# Reading a Binding Site: A Minibinder on a YhcH/YjgK/YiaL Family Protein

## The target and its site

The target was a YhcH/YjgK/YiaL family protein from *Marvinbryantia formatexigens*, possibly one domain of it. The binder was a minibinder of 94 residues.

Target sequence: MENKMIYGNVEQKETWQFLEEKLTACFAYVKNHDMLHMQPGTYEINGRHFYVNVSEYTTTVRSERFWEAHRKYLDVHVMLQGIETIDLGFVWRMNPGEYEPDKDFLPLDGQATATVTMREGDFLICMPQDAHMTAIMNEQPQKIKKAIFKVQI

Starting binder sequence: MMAEAQALMAEIQRLLAQPNVSEADLREIRRLLRQLKAILDRMAETGVFPFGDGDGGDGDGSEAYQYYEAFNFLYWLFFRAERRLRELEAAARQ

The predicted pose of the binder on its target:
């Protein structure tokens, strides 16, 4: 598997230690559960502090998708089945709307800085500064299965 | 509530898609956006979502996730429409 981008700053030592701990837990969860055959739903790992959403949906064109970011949780996306294209941007370079705190949803508008194509086994971390537009088709619409770990921050 | 919100958003989009949006239509769009926001606020409080702080409780995983995605999309569309309306209102003052 060819690595994609991880962007950060060397002065964020505590952040990298925190991420190491949580990623290890996410990968252990993936290793220890047959997630491909788990029903879509929400599964607690540590209550509301750490949980995973197993989701199935059909990818589509960008014009049918939306930009989002989160403030209460970071995301760890893990592809279980299929191919998903995700556009990425930095919140401070985009036009954020009003944050919806009950759903931890920040709508945004703007241009992608990067695009990644997620294949089975690939993961992507979205920190609060990482705006993303998900569920974009690669070449054709397809049904995918994905795990999205939510880590409270 | 979802169907009502979707119908309001569709009407807002229809009005905004006109090549020349009249001042009467700008006022109507503002009125519809206020109605839509009220419904979105109620959906956030009472809807069936995955884990969250909302008062909607949990449903089955597939249904709750679909509702969450539809809500987020509508909320995003509301944000886009309100921004567009503000641009048109500003242009009308010039």
């Amino acid at each position: 598997m060819e690595n994609k981008m991880i962007y950060g700053n060397v002065e964020q030592k505590e952040t990298w230690q925190f991420l190491e701990e949580k990623l290890t837990a996410c990968f252990a969860y993936v290793k220890n559960h047959d997630m491909l055959h788990m029903q879509p739903g929400t599964y607690e790992i540590n209550g509301r502090h750490f949980y995973v959403n197993v989701s199935e949906y059909t990818t589509t064109v960008r014009s049918e998708r939306f930009w989002e970011a989160h403030r209460k949780y970071l995301d760890v996306h893990v592809m279980l089945q299929g191919i998903e294209t995700i556009d990425l941007g930095f919140v401070w370079r985009m036009n954020p709307g009003e944050y919806e705190p009950d759903k931890d949803f920040l709508p945004l508008d703007g241009q992608a800085t990067a695009t990644v194509t997620m294949r089975e086994g690939d993961f992507l971390i979205c920190m609060p500064q990482d705006a993303h537009m998900t569920a974009i088709m690669n070449e054709q619409p397809q049904k995918i299965k994905k795990a999205i770990f939510k880590v409270q921050i | 509530m979802m169907a009502e919100a979707q119908a309001l958003m569709a009407e807002i989009q229809r009005l905004l898609a006109q090549p020349n949006v009249s001042e009467a239509d700008l006022r109507e769009i503002r009125r519809l956006l206020r109605q839509l926001k009220a419904i979105l606020d109620r959906m956030a409080e009472t809807g069936v979502f995955p884990f969250g702080d909302g008062d909607g409780g949990d449903g089955d995983g597939s249904e709750a996730y679909q509702y969450y995605e539809a809500f987020n999309f509508l909320y995003w569309l509301f944000f886009r429409a309100e921004r567009r309306l503000r641009e048109l209102e500003a242009a009308a003052r010039q």

The site joined two surfaces of the target. One was a set of strands with polar and aromatic residues such as Tyr51, Ser55 and Tyr57. The other was made of loops carrying Phe66, Phe105 and Pro107 among charged neighbors: Arg65, Glu68, Glu100, Lys103 and Asp109. The binder met them with its third helix and with the glycine- and aspartate-rich loop before it.

Both the structures and the changes in binding came from computation; nothing was measured in a laboratory.

## The third helix and the glycine-rich loop

The first candidate carried phenylalanine 71 to leucine and arginine 80 to asparagine. In the starting binder, Phe71 packed against the target's Lys103, while Arg80 packed on Asp109 and formed a salt bridge with it. Applied to this binder, the pair yielded a far looser predicted binder of the target, and the starting design remained the best. The model could not place the variant reliably, so its contacts were unknown. Asparagine, being neutral, could not have kept the salt bridge, but whether that mattered was left open.

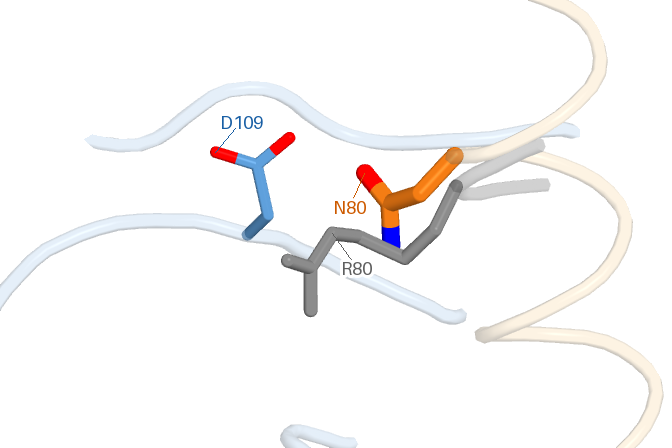
Close-up of arginine 80 to asparagine beside the target's Asp109, with the old side chain gray, the new one orange and the target blue. These views use one predicted model apiece and draw its polar contacts as dashes; the discussion ignores those that don't recur across predictions.

The next candidate combined phenylalanine 51 to tyrosine with glutamate 69 to alanine. Phe51 had rested on the target's Thr42, Glu44, Arg48 and Tyr51. Glu69 had formed a salt bridge with the target's Arg65, though it also sat near Glu68, a like charge. When both mutations were introduced into the best design so far, predicted binding to the target was greatly weakened, and neither was kept. Again there was no trustworthy pose. One likely reason was that alanine had no charge to offer Arg65.

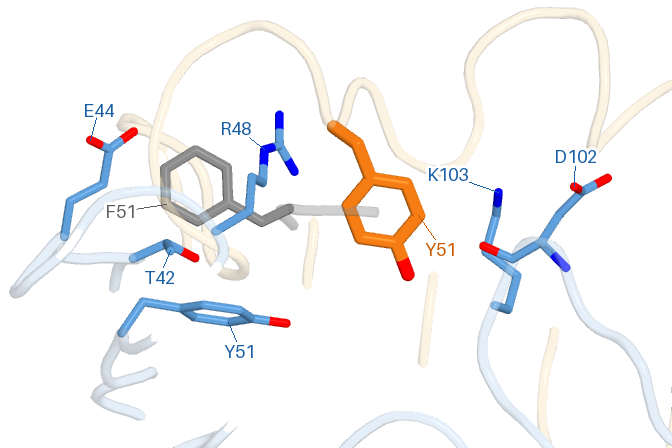
Close-up of phenylalanine 51 to tyrosine near the target's Thr42, Glu44, Arg48, Tyr51, Asp102 and Lys103, with the variant laid onto the earlier design's pose.

Phenylalanine 79 to valine and arginine 80 to lysine came next. Phe79 had covered the target's Pro96, Gly97, Pro107, Leu108 and Asp109, next to the Arg80 salt bridge with Asp109. The variant was built from the best design so far; toward the target, it was predicted to be by far the weaker binder, and was set aside. Its pose was uncertain. Lysine preserved the positive charge, so the smaller, non-aromatic valine was the likelier cause.

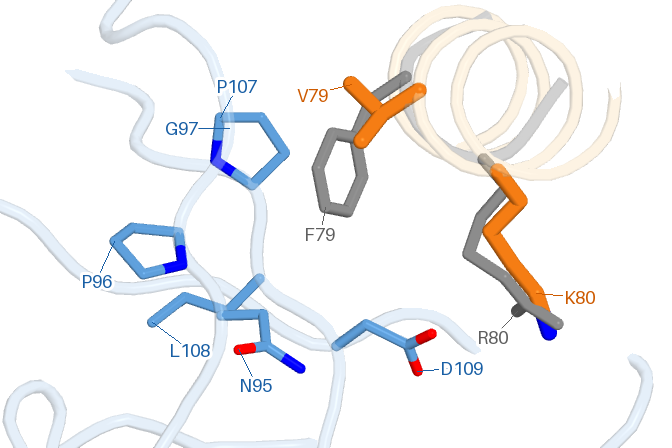
Close-up of phenylalanine 79 to valine and arginine 80 to lysine near the target's Asn95, Pro96, Gly97, Pro107, Leu108 and Asp109.

Another candidate returned to two earlier positions, with phenylalanine 51 to lysine and glutamate 69 to lysine. The residues replaced were still the Phe51 that lay on Thr42, Glu44, Arg48 and Tyr51 of the target, and the Glu69 paired with its Arg65. For predicted binding to the target, this pair was strongly detrimental, and the best design stood. No dependable pose emerged. Lysine 69 would probably have set a positive charge against Arg65.

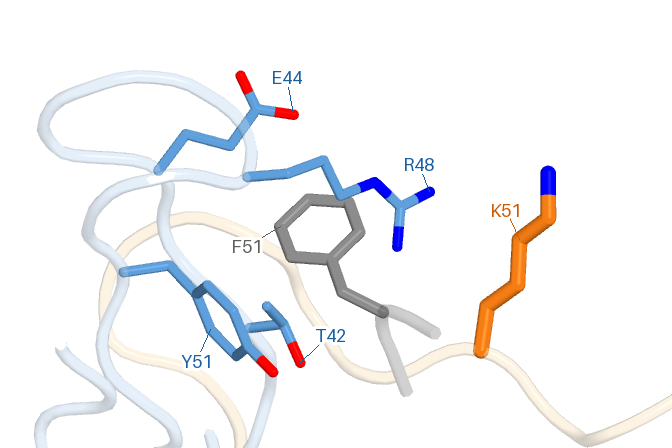
Close-up of phenylalanine 51 to lysine near the target's Thr42, Glu44, Arg48 and Tyr51, with the variant laid onto the earlier design's pose.

Phenylalanine 51 to lysine was then paired with asparagine 72 to phenylalanine. Asn72 had packed on the target's Phe66 and Phe105. This variant was predicted to show stronger binding than the best design so far, so both mutations were carried forward. The pose shifted: Lys51 formed a backbone-to-backbone hydrogen bond with the target's Tyr43, and Phe72 touched Lys103 as well as Phe66 and Phe105. The larger aromatic surface at 72 probably helped. Since lysine 51 was acceptable here, suspicion for the previous loss fell on lysine 69, without proof.

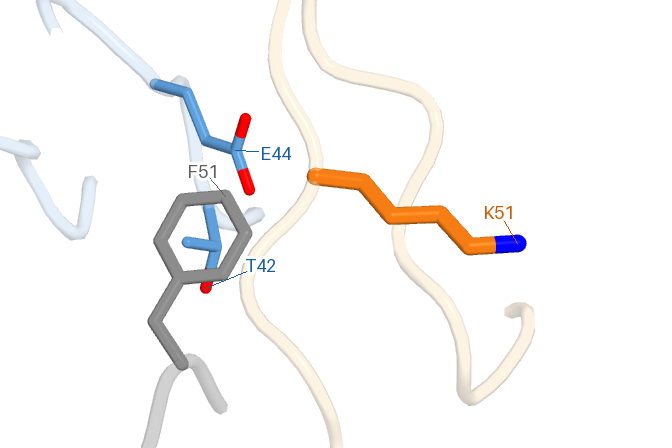
Close-up of phenylalanine 51 to lysine near the target's Thr42 and Glu44, with the old binder laid onto the new pose.

## The second helix and the far end of the loop

The next candidate brought alanine 44 to lysine and aspartate 58 to proline. Ala44, on helix 2, had packed on the target's Glu100 and made a backbone hydrogen bond to Lys103; Asp58, in the loop, had no steady contact. Applied to this binder, the pair yielded a tighter predicted binder of the target and became the new best. Lys44 gained a salt bridge with Glu100, a natural match of opposite charges, though its share of the gain was not isolated. Pro58 packed on the target's Tyr57 and Ala135. In the shifted pose, the binder's Asp55 also reached His70.

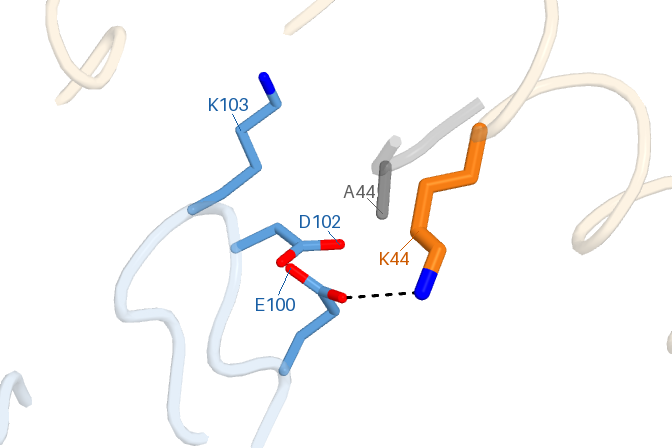
Close-up of alanine 44 to lysine near the target's Glu100, Asp102 and Lys103.

Glycine 57 to serine and proline 58 to serine were tried together. The binder's Gly57 had made only slight contact with the target's Tyr57, Arg65 and Ala135, while Pro58 lay on Tyr57 and Ala135. When the pair was introduced into the best design so far, predicted binding to the target was greatly weakened, and the glycine and proline stayed as they were. Neither serine held a steady contact, and Asp55 lost its hydrogen bond to His70. Small, polar serine probably offered Tyr57 too little nonpolar surface.

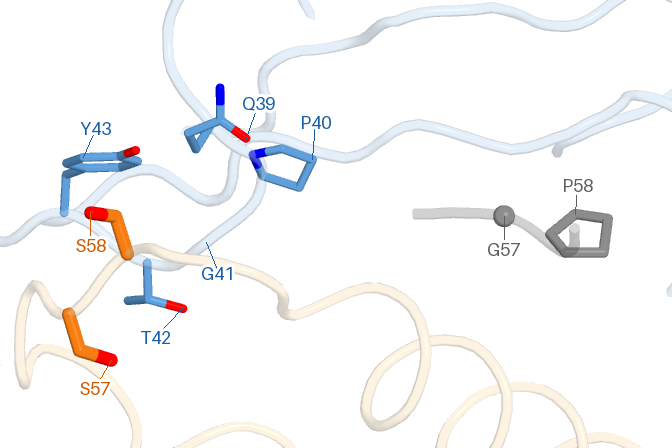
Close-up of proline 58 to serine and glycine 57 to serine near the target's Gln39, Pro40, Gly41, Thr42 and Tyr43, with the old binder laid onto the new pose.

One candidate joined glycine 56 to proline with tyrosine 75 to leucine. Gly56 had made a backbone hydrogen bond to the target's Thr134. Tyr75 had hydrogen-bonded to the backbone of Glu98 and packed on Glu100, Phe105 and Pro107. The variant was built from the best design so far; toward the target, it was predicted to be the weaker binder, and was dropped. Pro56 bonded to Ser55 instead, and Asp53 gained a salt bridge with the target's Arg48. Leucine 75 kept Glu100 and Phe105 but lost Pro107 and, lacking a hydroxyl, the hydrogen bond, which may explain the loss.

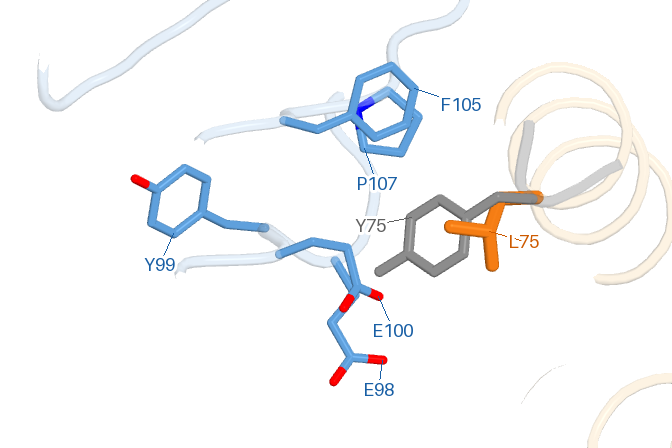
Close-up of tyrosine 75 to leucine near the target's Glu98, Tyr99, Glu100, Phe105 and Pro107.

Aspartate 55 to leucine and arginine 80 to isoleucine followed. Asp55 had formed a salt bridge with the target's Lys150 and a hydrogen bond to His70, despite the nearby acids Glu68 and Asp75. Arg80 still held Asp109. For predicted binding to the target, the pair was strongly detrimental, and the best design was unchanged. The pose could not be trusted, but uncharged leucine could not have paired with Lys150, a plausible cause.

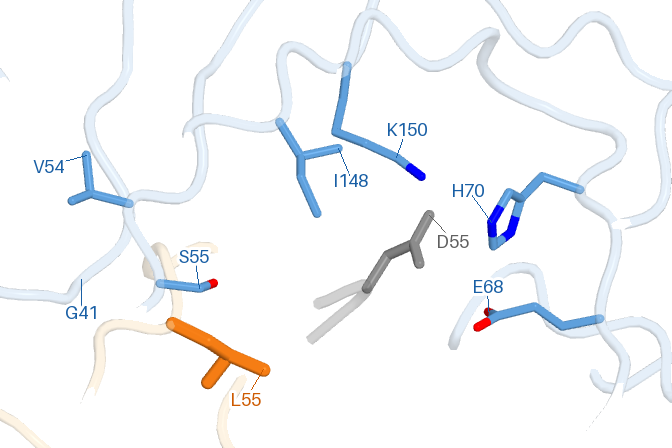
Close-up of aspartate 55 to leucine near the target's Gly41, Val54, Ser55, Glu68, His70, Ile148 and Lys150, with the variant laid onto the earlier design's pose.

## The aromatic face around Phe66 and Phe105

Phenylalanine 72 to leucine came with phenylalanine 79 to tyrosine. Phe72 had packed on the target's Phe66, Glu100, Lys103 and Phe105, and Phe79 on Pro96, Gly97, Pro107, Leu108 and Asp109. This variant was predicted to show much weaker binding than the best design so far, and it was not kept. Leu72 retained only Phe66 and Phe105. Tyr79 kept every old contact and added a hydrogen bond to the backbone of Asn95. These contacts did not account for so large a loss.

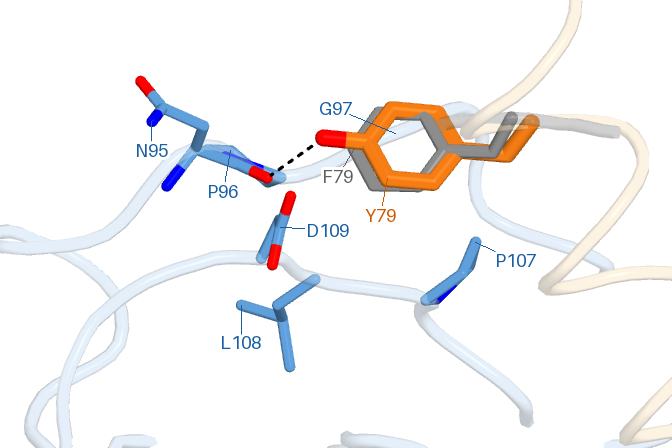
Close-up of phenylalanine 79 to tyrosine near the target's Asn95, Pro96, Gly97, Pro107, Leu108 and Asp109.

The next pair was proline 58 to valine and phenylalanine 79 to glycine, replacing the proline on the target's Tyr57 and Ala135 and the ring on its Pro96-to-Asp109 patch. Applied to this binder, the pair yielded a far looser predicted binder of the target, and the best design held its place. Val58 only grazed Gly41, Thr42 and Ser55. Glycine 79, with no side chain to cover the patch, made no steady contact, a probable contributor.

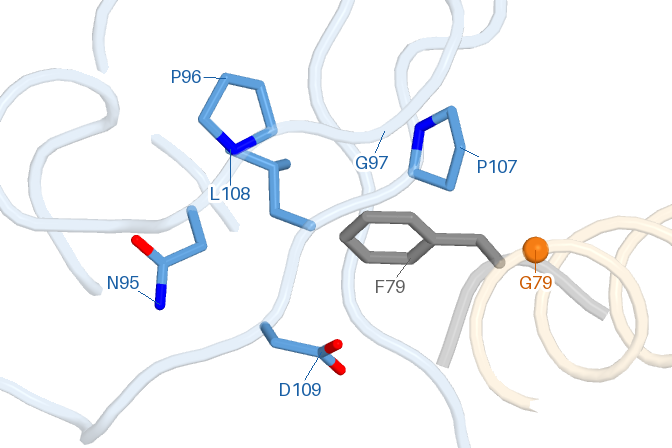
Close-up of phenylalanine 79 to glycine near the target's Asn95, Pro96, Gly97, Pro107, Leu108 and Asp109.

Phenylalanine 72 to lysine was combined with arginine 80 to valine. Phe72 touched the target's Phe66, Glu100, Lys103 and Phe105; Arg80 packed on and paired with Asp109. When both were introduced into the best design so far, predicted binding to the target improved, and both were carried forward. Lys72 stayed against Phe66 and Phe105, perhaps through the nonpolar part of its long chain, and Val80 still packed on Asp109. The binder's Pro50 and Gly52 gained backbone hydrogen bonds to Lys103, while Phe49 lost its packing there.

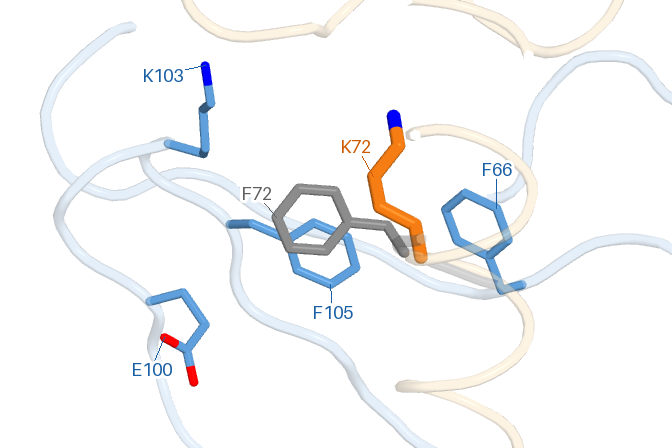
Close-up of phenylalanine 72 to lysine near the target's Phe66, Glu100, Lys103 and Phe105.

## Around Lys103 and the strands

Glycine 52 to serine and glycine 54 to alanine altered the loop. Gly52 had its backbone hydrogen bond to the target's Lys103; Gly54 touched nothing steadily. The variant was built from the best design so far; toward the target, it was predicted to be the weaker binder, and the glycines remained. Ser52 bonded to Thr42 and packed on Tyr51 instead, Ala54 brushed Asn53, and Asp53 exchanged its contacts with Tyr51 for a salt bridge with Lys150. Losing the bond to Lys103 may have cost more than these gains returned.

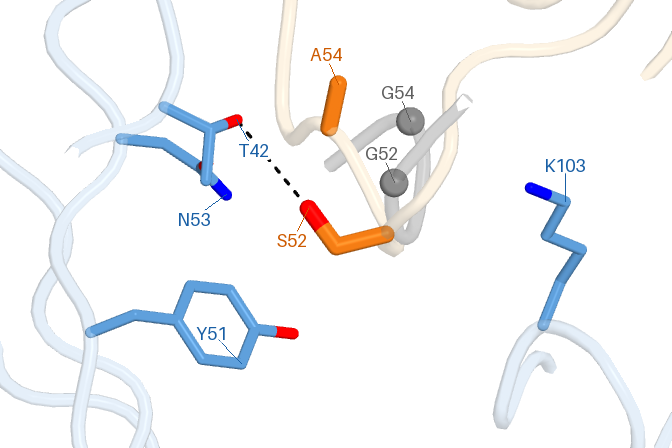
Close-up of glycine 52 to serine and glycine 54 to alanine near the target's Thr42, Tyr51, Asn53 and Lys103.

Tyrosine 68 to phenylalanine was tried with phenylalanine 71 to tyrosine. Tyr68 packed on the target's Lys103, while Phe71 now had no steady contact. For predicted binding to the target, the pair was detrimental, and neither mutation was adopted. Phe68 kept its packing and Tyr71 gained a hydrogen bond to Glu100. Elsewhere, Gly52 lost its bond to Lys103 and Glu69 its packing on Phe66. The contacts gave no clear verdict on either mutation.

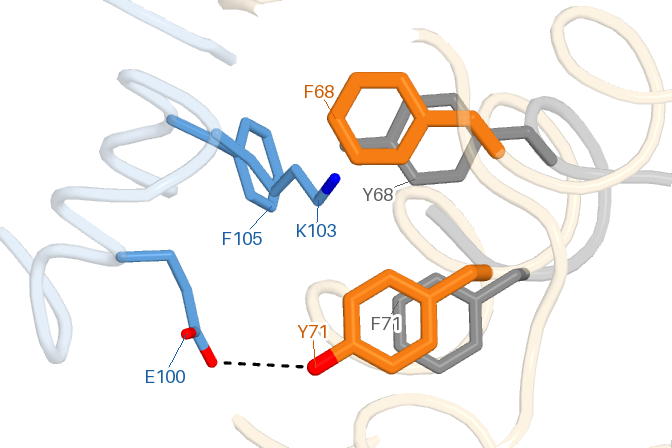
Close-up of tyrosine 68 to phenylalanine and phenylalanine 71 to tyrosine near the target's Glu100, Lys103 and Phe105.

Aspartate 55 to tyrosine and proline 58 to leucine were introduced together. Asp55 held the target's Lys150, His70 and, through its backbone, Asn53; Pro58 packed on Tyr57. This variant was predicted to show far weaker binding than the best design so far, which therefore stood. Tyr55 found no steady contact, and Leu58 only skimmed the strands from Pro40 to Glu56. Gly52 again lost its bond to Lys103. Tyrosine could not replace the charge facing Lys150, a likely part of the loss.

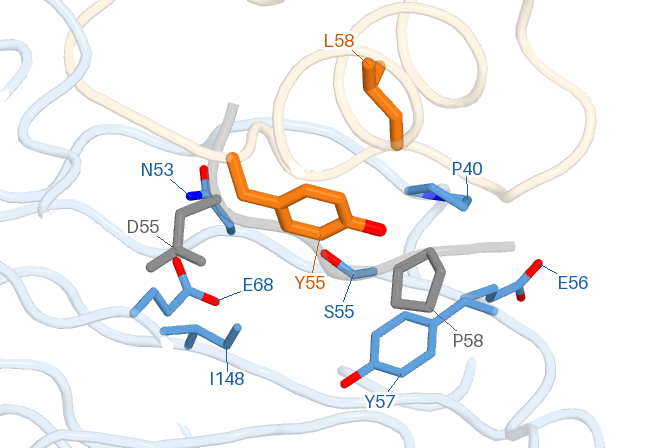
Close-up of aspartate 55 to tyrosine and proline 58 to leucine near the target's Pro40, Asn53, Ser55, Glu56, Tyr57, Glu68 and Ile148.

## The finished interface

The overall best was the design that gained lysine 72 and valine 80, which also carried lysine 44, lysine 51 and proline 58. It was predicted to bind far better than the start, with a confidently modelled interface.

Final binder sequence: MMAEAQALMAEIQRLLAQPNVSEADLREIRRLLRQLKAILDRMKETGVFPKGDGDGGPGDGSEAYQYYEAFKFLYWLFFVAERRLRELEAAARQ

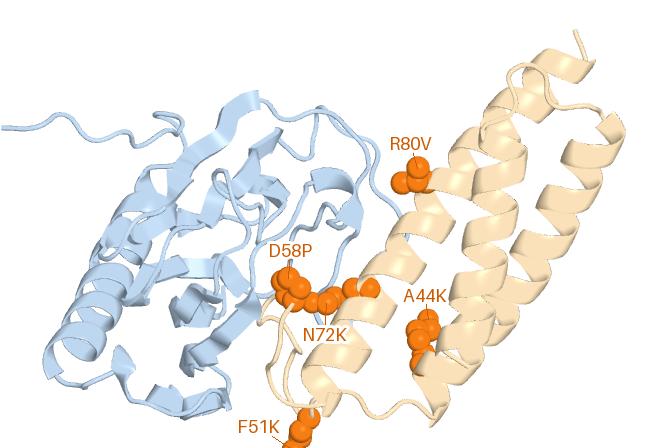
The whole final complex, target pale blue and binder pale orange, with the side chains that differ from the start shown as orange spheres.

## What this target wants from a binder

The predictions favored an aromatic ridge on helix 3. Phenylalanine belonged at 79, over the target's Pro96, Gly97 and Leu108: valine, tyrosine and glycine there all appeared in pairs predicted to be much weaker. Tyrosine suited 75, where it could both pack and hydrogen-bond; leucine came with a predicted loss. Phe73 and Trp76 also covered Phe66, but were never varied.

Charges were best matched to their partners: lysine 44 to Glu100, glutamate 69 to Arg65, and aspartate 55 to Lys150. Replacements at 69 and 55 always accompanied large predicted losses, so neutral or reversed charges there are best avoided.

Position 72 favored a long or large side chain against Phe66 and Phe105; phenylalanine and then lysine came with predicted gains, leucine with a loss. Position 80 did not need a charge, since valine served in the best design, where Arg83 still paired with Asp109. Yet asparagine, lysine and isoleucine at 80 all sat in losing pairs, whose partners may have been to blame.

In the loop, the predictions favored proline at 58, against Tyr57, over serine, valine or leucine. They also favored keeping glycine 52, whose backbone bond to Lys103 was missing from all three variants of the final design, each predicted to be weaker. Because every candidate carried two mutations, these remain leanings, not isolated effects.